Reading antibody mutations against a winged helix-turn-helix transcriptional regulator

The target is a winged helix-turn-helix transcriptional regulator: MNSAIDKDSDDDRVFKALASPVRRRILDELKVSPRTTGSLCARFSELDRTTVLQHLRVLERAELVSGRKAGRERHLSLAPLPIKRIHDRWIGGYMNAAVDLLARLDGE

The starting antibody Fv, with VH and VL each numbered sequentially, is: VH: QVQLVQSGAEVKKPGASVKVSCKAFGYTFTKHLMHWVRQAPGQGLEWVGWIYPDEGKTNYAQKFQGRVTMTRDTSISTAYMELSRLRSDDTAVYYCAREEYWLDAFDIWGQGTMVTVSS VL: DIQMTQSPSSVSASVGDRVTIACRASESVDKILNWYQQRPGKAPQLLIYAASNLQSGVPSRFSGSGSGTDFTLTINSLQPEDFATYYCQQAKTDPLTFGGGTKLEIK

Co-folded model of the target and the binder:
């Protein structure tokens, strides 16, 4: 198997998961601190609980969220490594280009 | 083809023990809680307890505390419920049921195991 | 422990009727309330989770509503295969508890 193609396929799953304002908001909440499912749902009072859980399922499949059960309670945490891979592979190069451009425009 | 397949019917005498098995197919056994629910003939559903197969942690209904032991073997994706010091009022169908990780609901049930306790 | 009370305990209805089954919790279970259908001689099957969400494969004639302590299962246009016993269940707090069941008989 070609490992570059496999990584690109995994990256597609991450991009699809990030293509939702709600899911990005969930990640922002978990970036601050781990949360229980109940605590997280309380931050999204405009959404039904099941809608929030569906988003969490998508994020878990993309390995962006991990969970631990304590009894029947879910404790959710951000799993940031797929984001770092996306940044390194697809996004970071544009930042370097933008910095280079700004340096030229600011030149003496 | 997610399913739970339970062991066969058992006939026991009062004071004996019974161990019912529940084999999981088609999903990651360790991810989801497994519940046990019983139903006496002509009666409603009664929750016995759960096991979390990943850690082996359990929680039992108070009524069964001290008489029930739930275990699992993750290598064969199988959960077990053992009930000791059987009484005639333990006669029931015993079901295993999966609590799907993201649902707070039992989405897959085993076919049930009849346990009859009689002299 | 949270007690779940269903009413009625039994109901007779005709094909095509609308049937409503009530479930009351002794304290709030938020929306963490499930409904199961059990046909004679069979294991229960999940119908509705989180008060109002239909499980995959469940016909749209089934609907659930409620929050807190009062919940309702409604069957629109009753079909012969709906002859069964229906159970509500709270799944908010251990021990998980079921209602006493409502037996739906065709008359």
């Amino acid at each position: 198997m070609n490992s570059a193609i496999d990584k690109d396929s995994d990256d597609d799953r991450v991009f699809k998961a990030l293509a939702s304002p709600v899911r990005r908001r969930i990640l922002d909440e978990l970036k601050v601190s781990p949360r229980t499912t109940g605590s997280l749902c309380a931050r999204f009072s405009e959404l039904d609980r099941t809608t929030v859980l569906q988003h969490l399922r998508v994020l878990e499949r993309a390995e962006l969220v991990s969970g631990r059960k304590a009894g029947r309670e879910r404790h959710l945490s951000l799993a940031p490594l797929p984001i770092k891979r996306i940044h390194d592979r697809w996004i970071g190069g544009y930042m370097n280009a933008a910095v280079d451009l700004l340096a030229r425009l600011d030149g003496e | 083809q997610v399913q739970l397949v339970q062991s066969g019917a058992e006939v026991k005498k009062p004071g004996a023990s019974v161990k019912v098995s529940c084999k999981a197919f088609g999903y990651t056994f360790t991810k989801h809680l497994m519940h046990w629910v019983r139903q006496a003939p002509g009666q409603g559903l009664e929750w016995v307890g759960w096991i979390y197969p990943d850690e082996g942690k359990t929680n039992y209904a108070q009524k069964f505390q001290g008489r029930v032991t739930m275990t699992r073997d993750t290598s064969i994706s199988t959960a077990y419920m053992e009930l000791s010091r059987l009484r005639s009022d333990d006669t029931a169908v015993y079901y295993c049921a999966r609590e799907e990780y993201w649902l707070d609901a039992f989405d897959i049930w085993g076919q049930g195991t009849m346990v009859t306790v009689s002299s | 422990d949270i007690q779940m009370t269903q009413s009625p305990s039994s109901v007779s209805a005709s094909v095509g009727d609308r049937v409503t089954i009530a479930c009351r919790a002794s304290e709030s279970v938020d929306k963490i309330l499930n409904w199961y259908q059990q046909r004679p001689g069979k294991a229960p099957q999940l119908l509705i989770y989180a008060a109002s969400n239909l499980q995959s494969g469940v016909p749209s004639r089934f609907s659930g509503s409620g929050s807190g302590t009062d919940f309702t299962l409604t069957i629109n246009s009753l079909q012969p295969e709906d002859f069964a016993t229906y159970y509500c269940q709270q799944a908010k707090t251990d021990p998980l508890t079921f209602g006493g069941g409502t037996k739906l008989e065709i008359k």

All structures and binding outcomes here are predicted by computation, and none is measured.

1. What happens when VH Y52R replaces a tyrosine in CDR-H2 with arginine? The design ranks far lower than the start, which remains the incumbent. VH Tyr52 rests against target Lys69, whereas the mutant cannot be placed on the target with confidence. A plausible reason is that the mutation removes an aromatic packing surface and brings a positive charge up to a lysine.

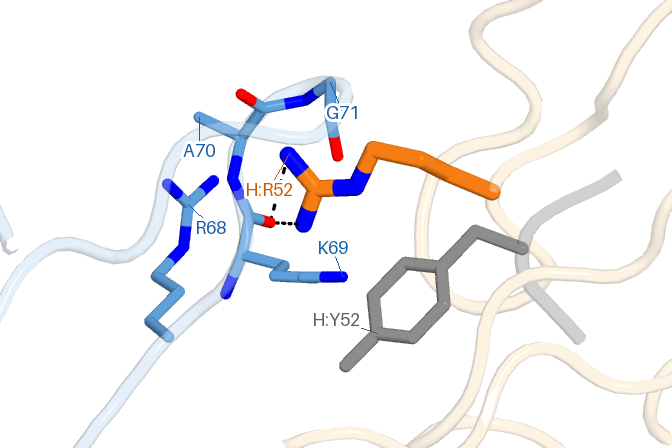
VH Y52R is shown by target Arg68, Lys69 and Gly71, with the old side chain gray, the new one orange and target residues blue. Throughout, dashed lines are the polar contacts of just the one model drawn; only those that persist from model to model count as bonds in the text.

2. Can methionine stand in for the CDR-H3 tryptophan, as in VH W102M? Predicted affinity decreases sharply. VH Trp102 lies against target Leu56, Arg57, Glu60, Arg74 and Leu76, spanning helix and strand, and hydrogen bonds to Glu60. No reliable binding pose emerges for the mutant. Methionine is hydrophobic too, but it lacks the broad ring and the hydrogen bond donor that this patch seems to favor.

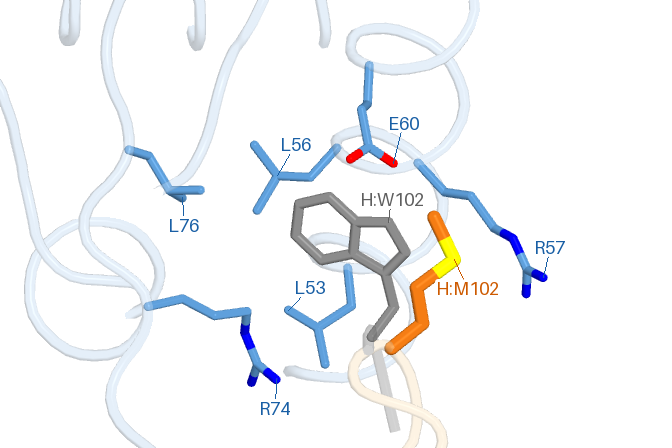
VH W102M is overlaid on the earlier pose, among target Leu53, Leu56, Arg57, Glu60, Arg74 and Leu76.

3. How does VH L33K, in CDR-H1, fare? This design is a much poorer predicted binder. VH Leu33 sits against target Lys69 and Arg72, whose long side chains offer hydrocarbon surface as well as charged tips. With lysine, the placement of the antibody becomes uncertain, perhaps because the new positive charge repels both neighbors.

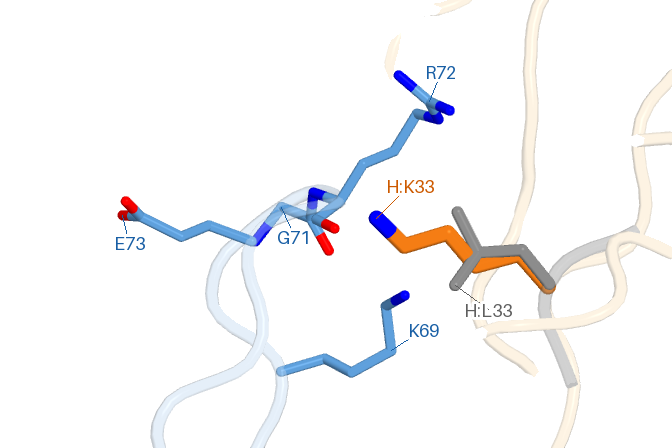
VH L33K is overlaid on the earlier pose, beside target Lys69, Gly71 and Arg72.

4. What does removing a hydroxyl from CDR-H3 with VH Y101F do? Predicted affinity increases, and this design becomes the incumbent. Like the tyrosine, VH Phe101 contacts target Lys69 and Arg74 and hydrogen bonds to Arg74 through its backbone. Its packing also extends to target Gly67 and Arg68, while VH Tyr52 gains a hydrogen bond to the backbone of target Lys69. The less polar ring may settle more closely along this strand.

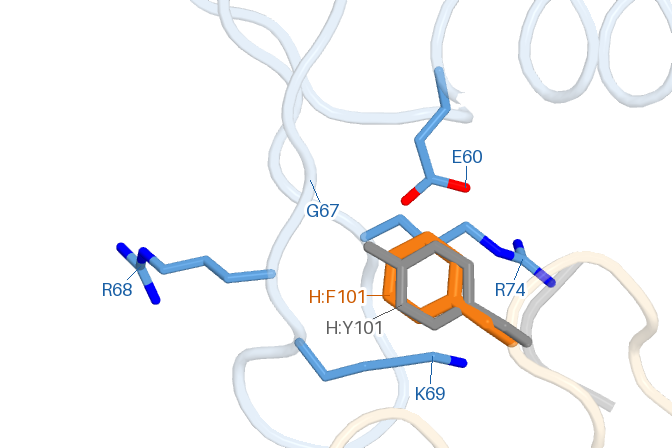
VH Y101F is shown with target Gly67, Arg68, Lys69 and Arg74.

5. Suppose CDR-H3 takes VH F101E, W102F and L103Q together: what follows? The design ranks far below the incumbent. VH Glu101 keeps the backbone hydrogen bond but loses the ring's packing and sits near the like charge of target Glu60. VH Phe102 gives up target Leu53, Leu56 and Leu76, along with the hydrogen bond to Glu60. VH Gln103 stays marginal, and VH Asp104 trades its salt bridge with target Arg74 for one with Arg72. Lost packing and repulsion probably both matter, though their shares cannot be separated.

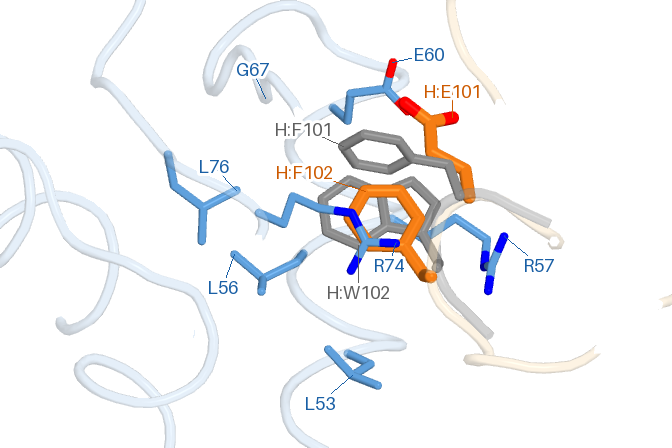
VH W102F and F101E appear with target residues including Leu56, Glu60, Arg74 and Leu76.

6. What comes of shrinking the CDR-H2 tryptophan with VH W50N? The result is predicted to bind better and takes over as incumbent. VH Trp50 leans on target Gly71 and Arg72, while VH Asn50 makes no lasting contact. Elsewhere, VH Asp104 gains salt bridges to target Lys69 and Arg72, and the VH Tyr52 hydrogen bond moves to the backbone of target Gly71. Target Arg72 loses its packing with VH Leu33 and its bridge to VL Asp94. Removing bulk may let this target loop sit more favorably.

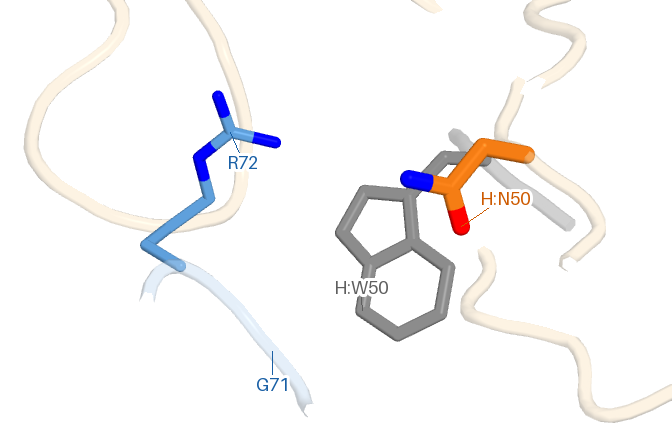
VH W50N is shown beside target Gly71 and Arg72.

7. How does an acid in CDR-H1, VH H35E, affect the design? It ranks lower, so the incumbent stays. VH His35 only grazes target Arg72, whereas VH Glu35 forms a salt bridge with it. VL Asp94 also regains its bridge to that arginine, and the VH Trp102 backbone gains a hydrogen bond to target Arg74. However, target Arg72 loses its bonds to VH Asp104 and the VL Ala91 backbone, so the new salt bridge may cost more than it brings.

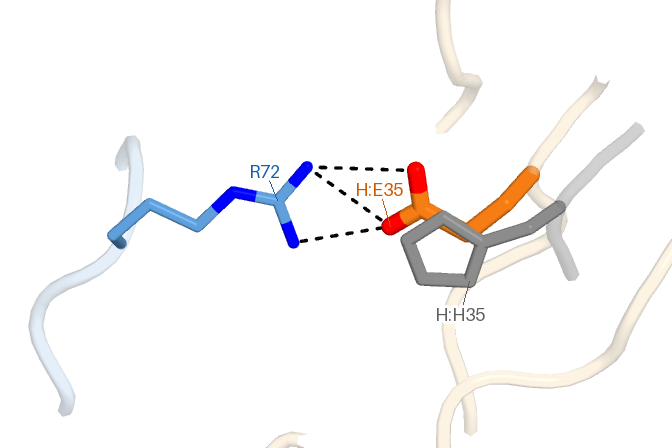
VH H35E is shown with target Arg72.

8. Does shortening an acidic side chain in CDR-H2 with VH E55D matter? Predicted affinity is about the same, and the mutation is not kept. VH Glu55 merely brushes target Arg68, and VH Asp55 finds no steady partner, so little seems to be at stake here. VH Tyr52 loses its hydrogen bond to target Gly71 without evident cost.

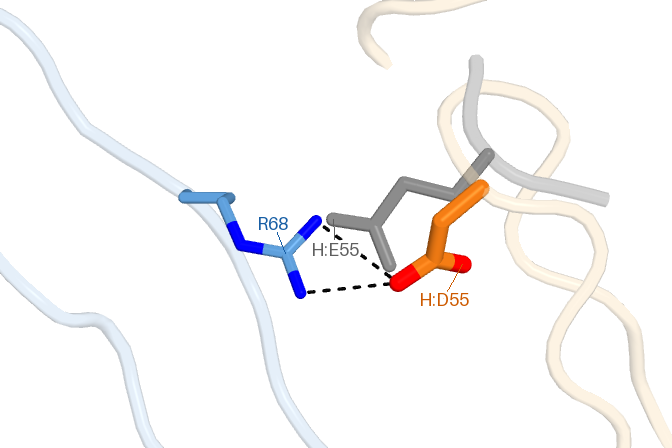
VH E55D appears next to target Arg68.

9. What about the framework mutation VL Y49F? The design ranks roughly level with the incumbent, which is retained. In the incumbent, VL Tyr49 has only glancing contact with target Thr50 and Gln54, and VL Phe49 just reaches Thr50. The hydroxyl appears to contribute little.

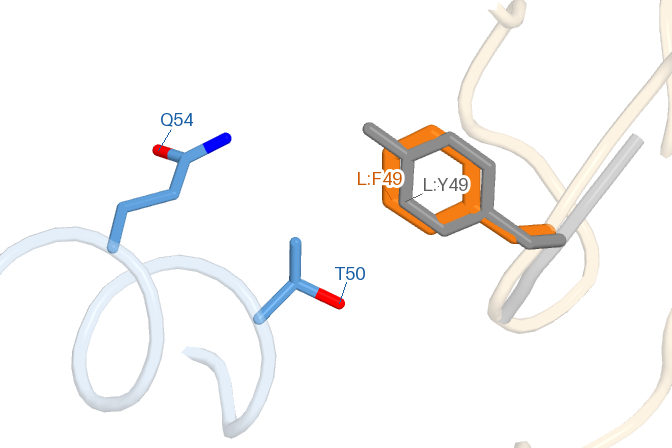
VL Y49F is shown near target Thr50 and Gln54.

10. Does the branching of a CDR-L1 side chain count, as in VL I32L? This design is predicted to bind about as well, and the incumbent is unchanged. Isoleucine and leucine both rest against target Arg49, suggesting that either hydrophobic shape serves.

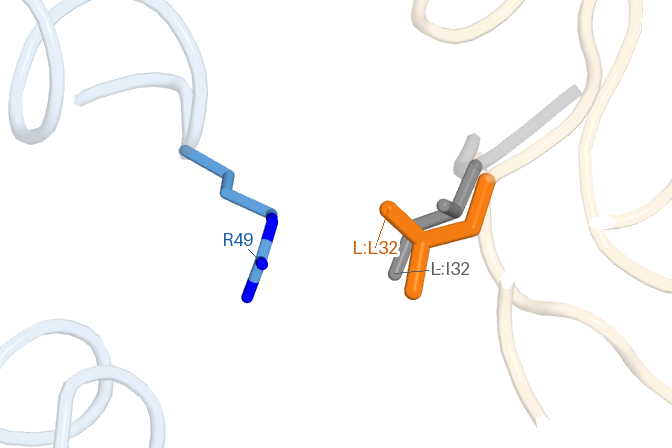
VL I32L appears beside target Arg49.

11. What if VH H35E and E55D come together with VL Y49N? The combination is a better predicted binder, and all three mutations pass into the new incumbent. VH Glu35 again bridges to target Arg72, which again loses VH Asp104 and VL Ala91. This time VH Asp55 and Asp54 form salt bridges with target Arg68, while VH Tyr52 packs against that arginine and shifts its hydrogen bond from target Gly71 back to Lys69. VL Asn49 has no persistent contact. The fuller engagement of target Arg68 may explain the gain, but no single mutation can take the credit.

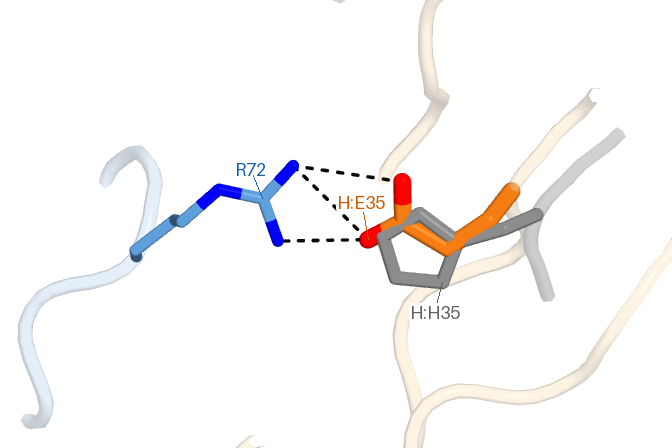
VH H35E, one mutation of this design, is shown with target Arg72.

12. Where do VH L33E, E35H and L103K lead? Predicted affinity decreases. VH Glu33 replaces leucine packing with salt bridges to target Lys69 and Arg72. VH His35 gives up its position's bridge to target Arg72, which recovers VH Asp104 and VL Ala91. In CDR-H3, VH Lys103 puts a positive charge near target Arg57, which the leucine hardly reaches. Target Arg68 also loses VH Tyr52 and Asp54, and the tyrosine's hydrogen bond disappears. These losses and the repulsion may outweigh the new bridges.

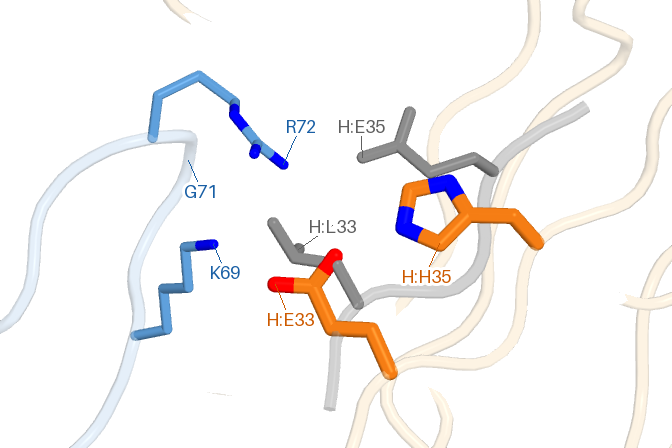
VH L33E and E35H are shown with target Lys69, Gly71 and Arg72.

13. How do VH L33W, VH F101Y and the CDR-L3 mutation VL L96W work together? The design is predicted to bind far worse. In the incumbent, VH Leu33 contacts target Lys69, VH Phe101 lies along the same strand, and VL Leu96 meets target Arg72. The mutant yields no trustworthy pose, so its contacts cannot explain the result. Crowding by the tryptophans is one possibility, and the design also undoes the favorable VH Y101F.

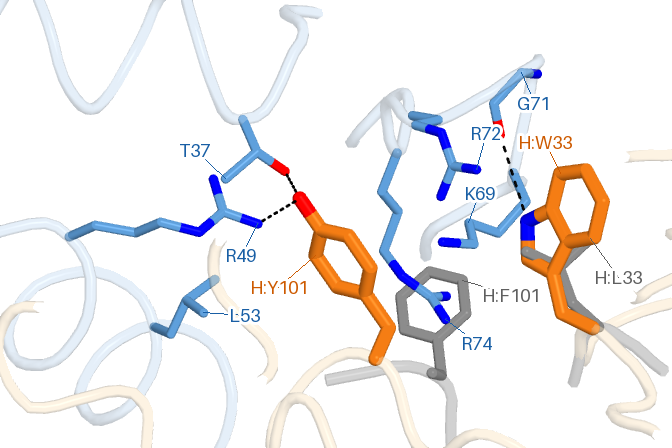
VH F101Y and L33W appear with target residues including Lys69, Gly71, Arg72 and Arg74.

14. What does a branched hydrophobic side chain do in CDR-H2, as in VH Y52I? The design ranks lower than the incumbent. VH Tyr52 packs against target Arg68 and Lys69 and hydrogen bonds to the latter's backbone, while VH Ile52 only skims target Lys69 and Gly71. Together with the arginine result, this suggests that the tyrosine's ring, reach and hydroxyl suit the site better than hydrophobicity alone.

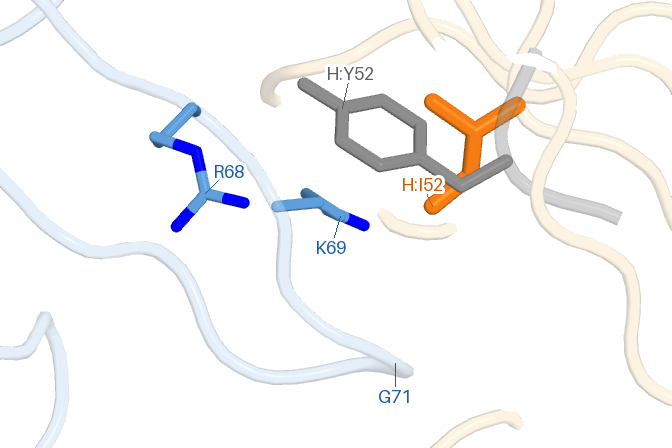
VH Y52I is shown with target Arg68, Lys69 and Gly71.

15. What is the effect of combining VH Y52K, VH D104A and VL I32Y? The result is a poorer predicted binder, and it adopts a different pose. VH Lys52 keeps none of the tyrosine's contacts. In CDR-H3, VH Ala104 loses the salt bridges to target Arg49 and Arg74 and touches Arg68 instead. VL Tyr32 leaves target Arg49 for Ser66 and hydrogen bonds to target Glu60 and the Gly67 backbone. These new contacts apparently do not make up for those lost.

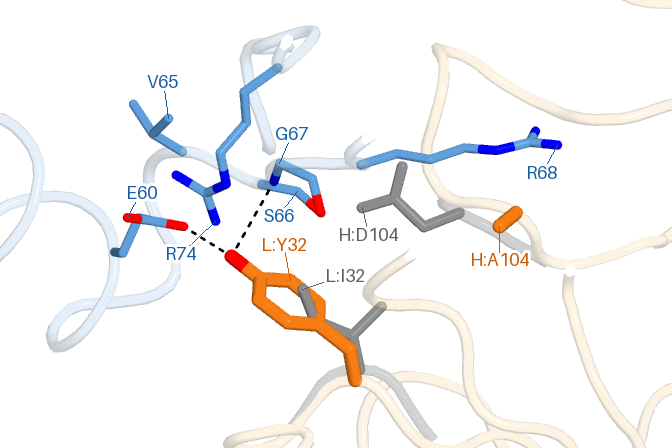
VL I32Y and VH D104A are shown near target Glu60, Ser66, Gly67 and Arg68, with the old binder overlaid on the new pose.

The best design overall is design 11, which carries VH H35E, W50N, E55D and Y101F with VL Y49N. It ranks far higher than the start, and its interface is predicted with moderate confidence.

Its sequence is: VH: QVQLVQSGAEVKKPGASVKVSCKAFGYTFTKHLMEWVRQAPGQGLEWVGNIYPDDGKTNYAQKFQGRVTMTRDTSISTAYMELSRLRSDDTAVYYCAREEFWLDAFDIWGQGTMVTVSS VL: DIQMTQSPSSVSASVGDRVTIACRASESVDKILNWYQQRPGKAPQLLINAASNLQSGVPSRFSGSGSGTDFTLTINSLQPEDFATYYCQQAKTDPLTFGGGTKLEIK

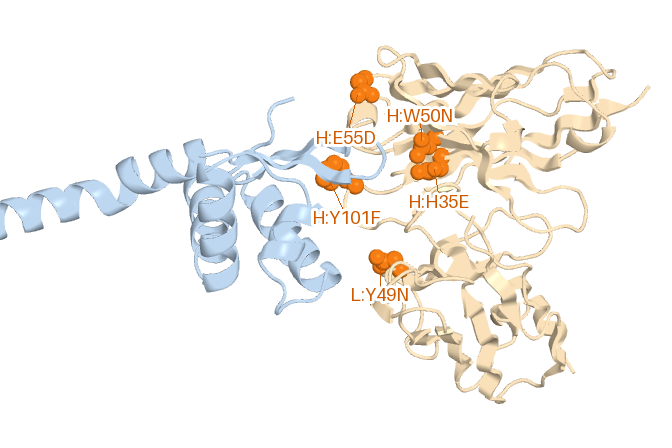
The whole final complex is shown with the target pale blue, the binder pale orange and side chains that differ from the start as orange spheres.

What, then, does this target want from a binder? The predictions favor aromatic packing surrounded by acids that meet a largely basic surface. VH Trp102 covers the target's leucine patch and bonds to Glu60, VH Phe101 lies along target Gly67 to Lys69, and VH Tyr52 adds packing and a hydrogen bond on that strand. Medium hydrophobic side chains suit VH 33, VL 32 and VL 96, and asparagine is preferred to tryptophan at VH 50.

Among the acids, VH Asp54 and Asp55 pair with target Arg68, and VH Glu35, VH Glu99 and VL Asp94 with target Arg72. VH Glu100 meets target Arg57, and VH Asp104 meets target Arg49 and Arg74, while the basic VH Lys31 complements target Glu60. Most of these pairs are not tested singly.

The predictions argue against positive charge at VH 33 or 52 and against replacing the rings at VH 52 or 102. Combined mutations cast less certain doubt on an acid at VH 101, lysine at VH 103, loss of VH Asp104, and tryptophan at VH 33 or VL 96. An added salt bridge is best judged in context, since it may displace other contacts.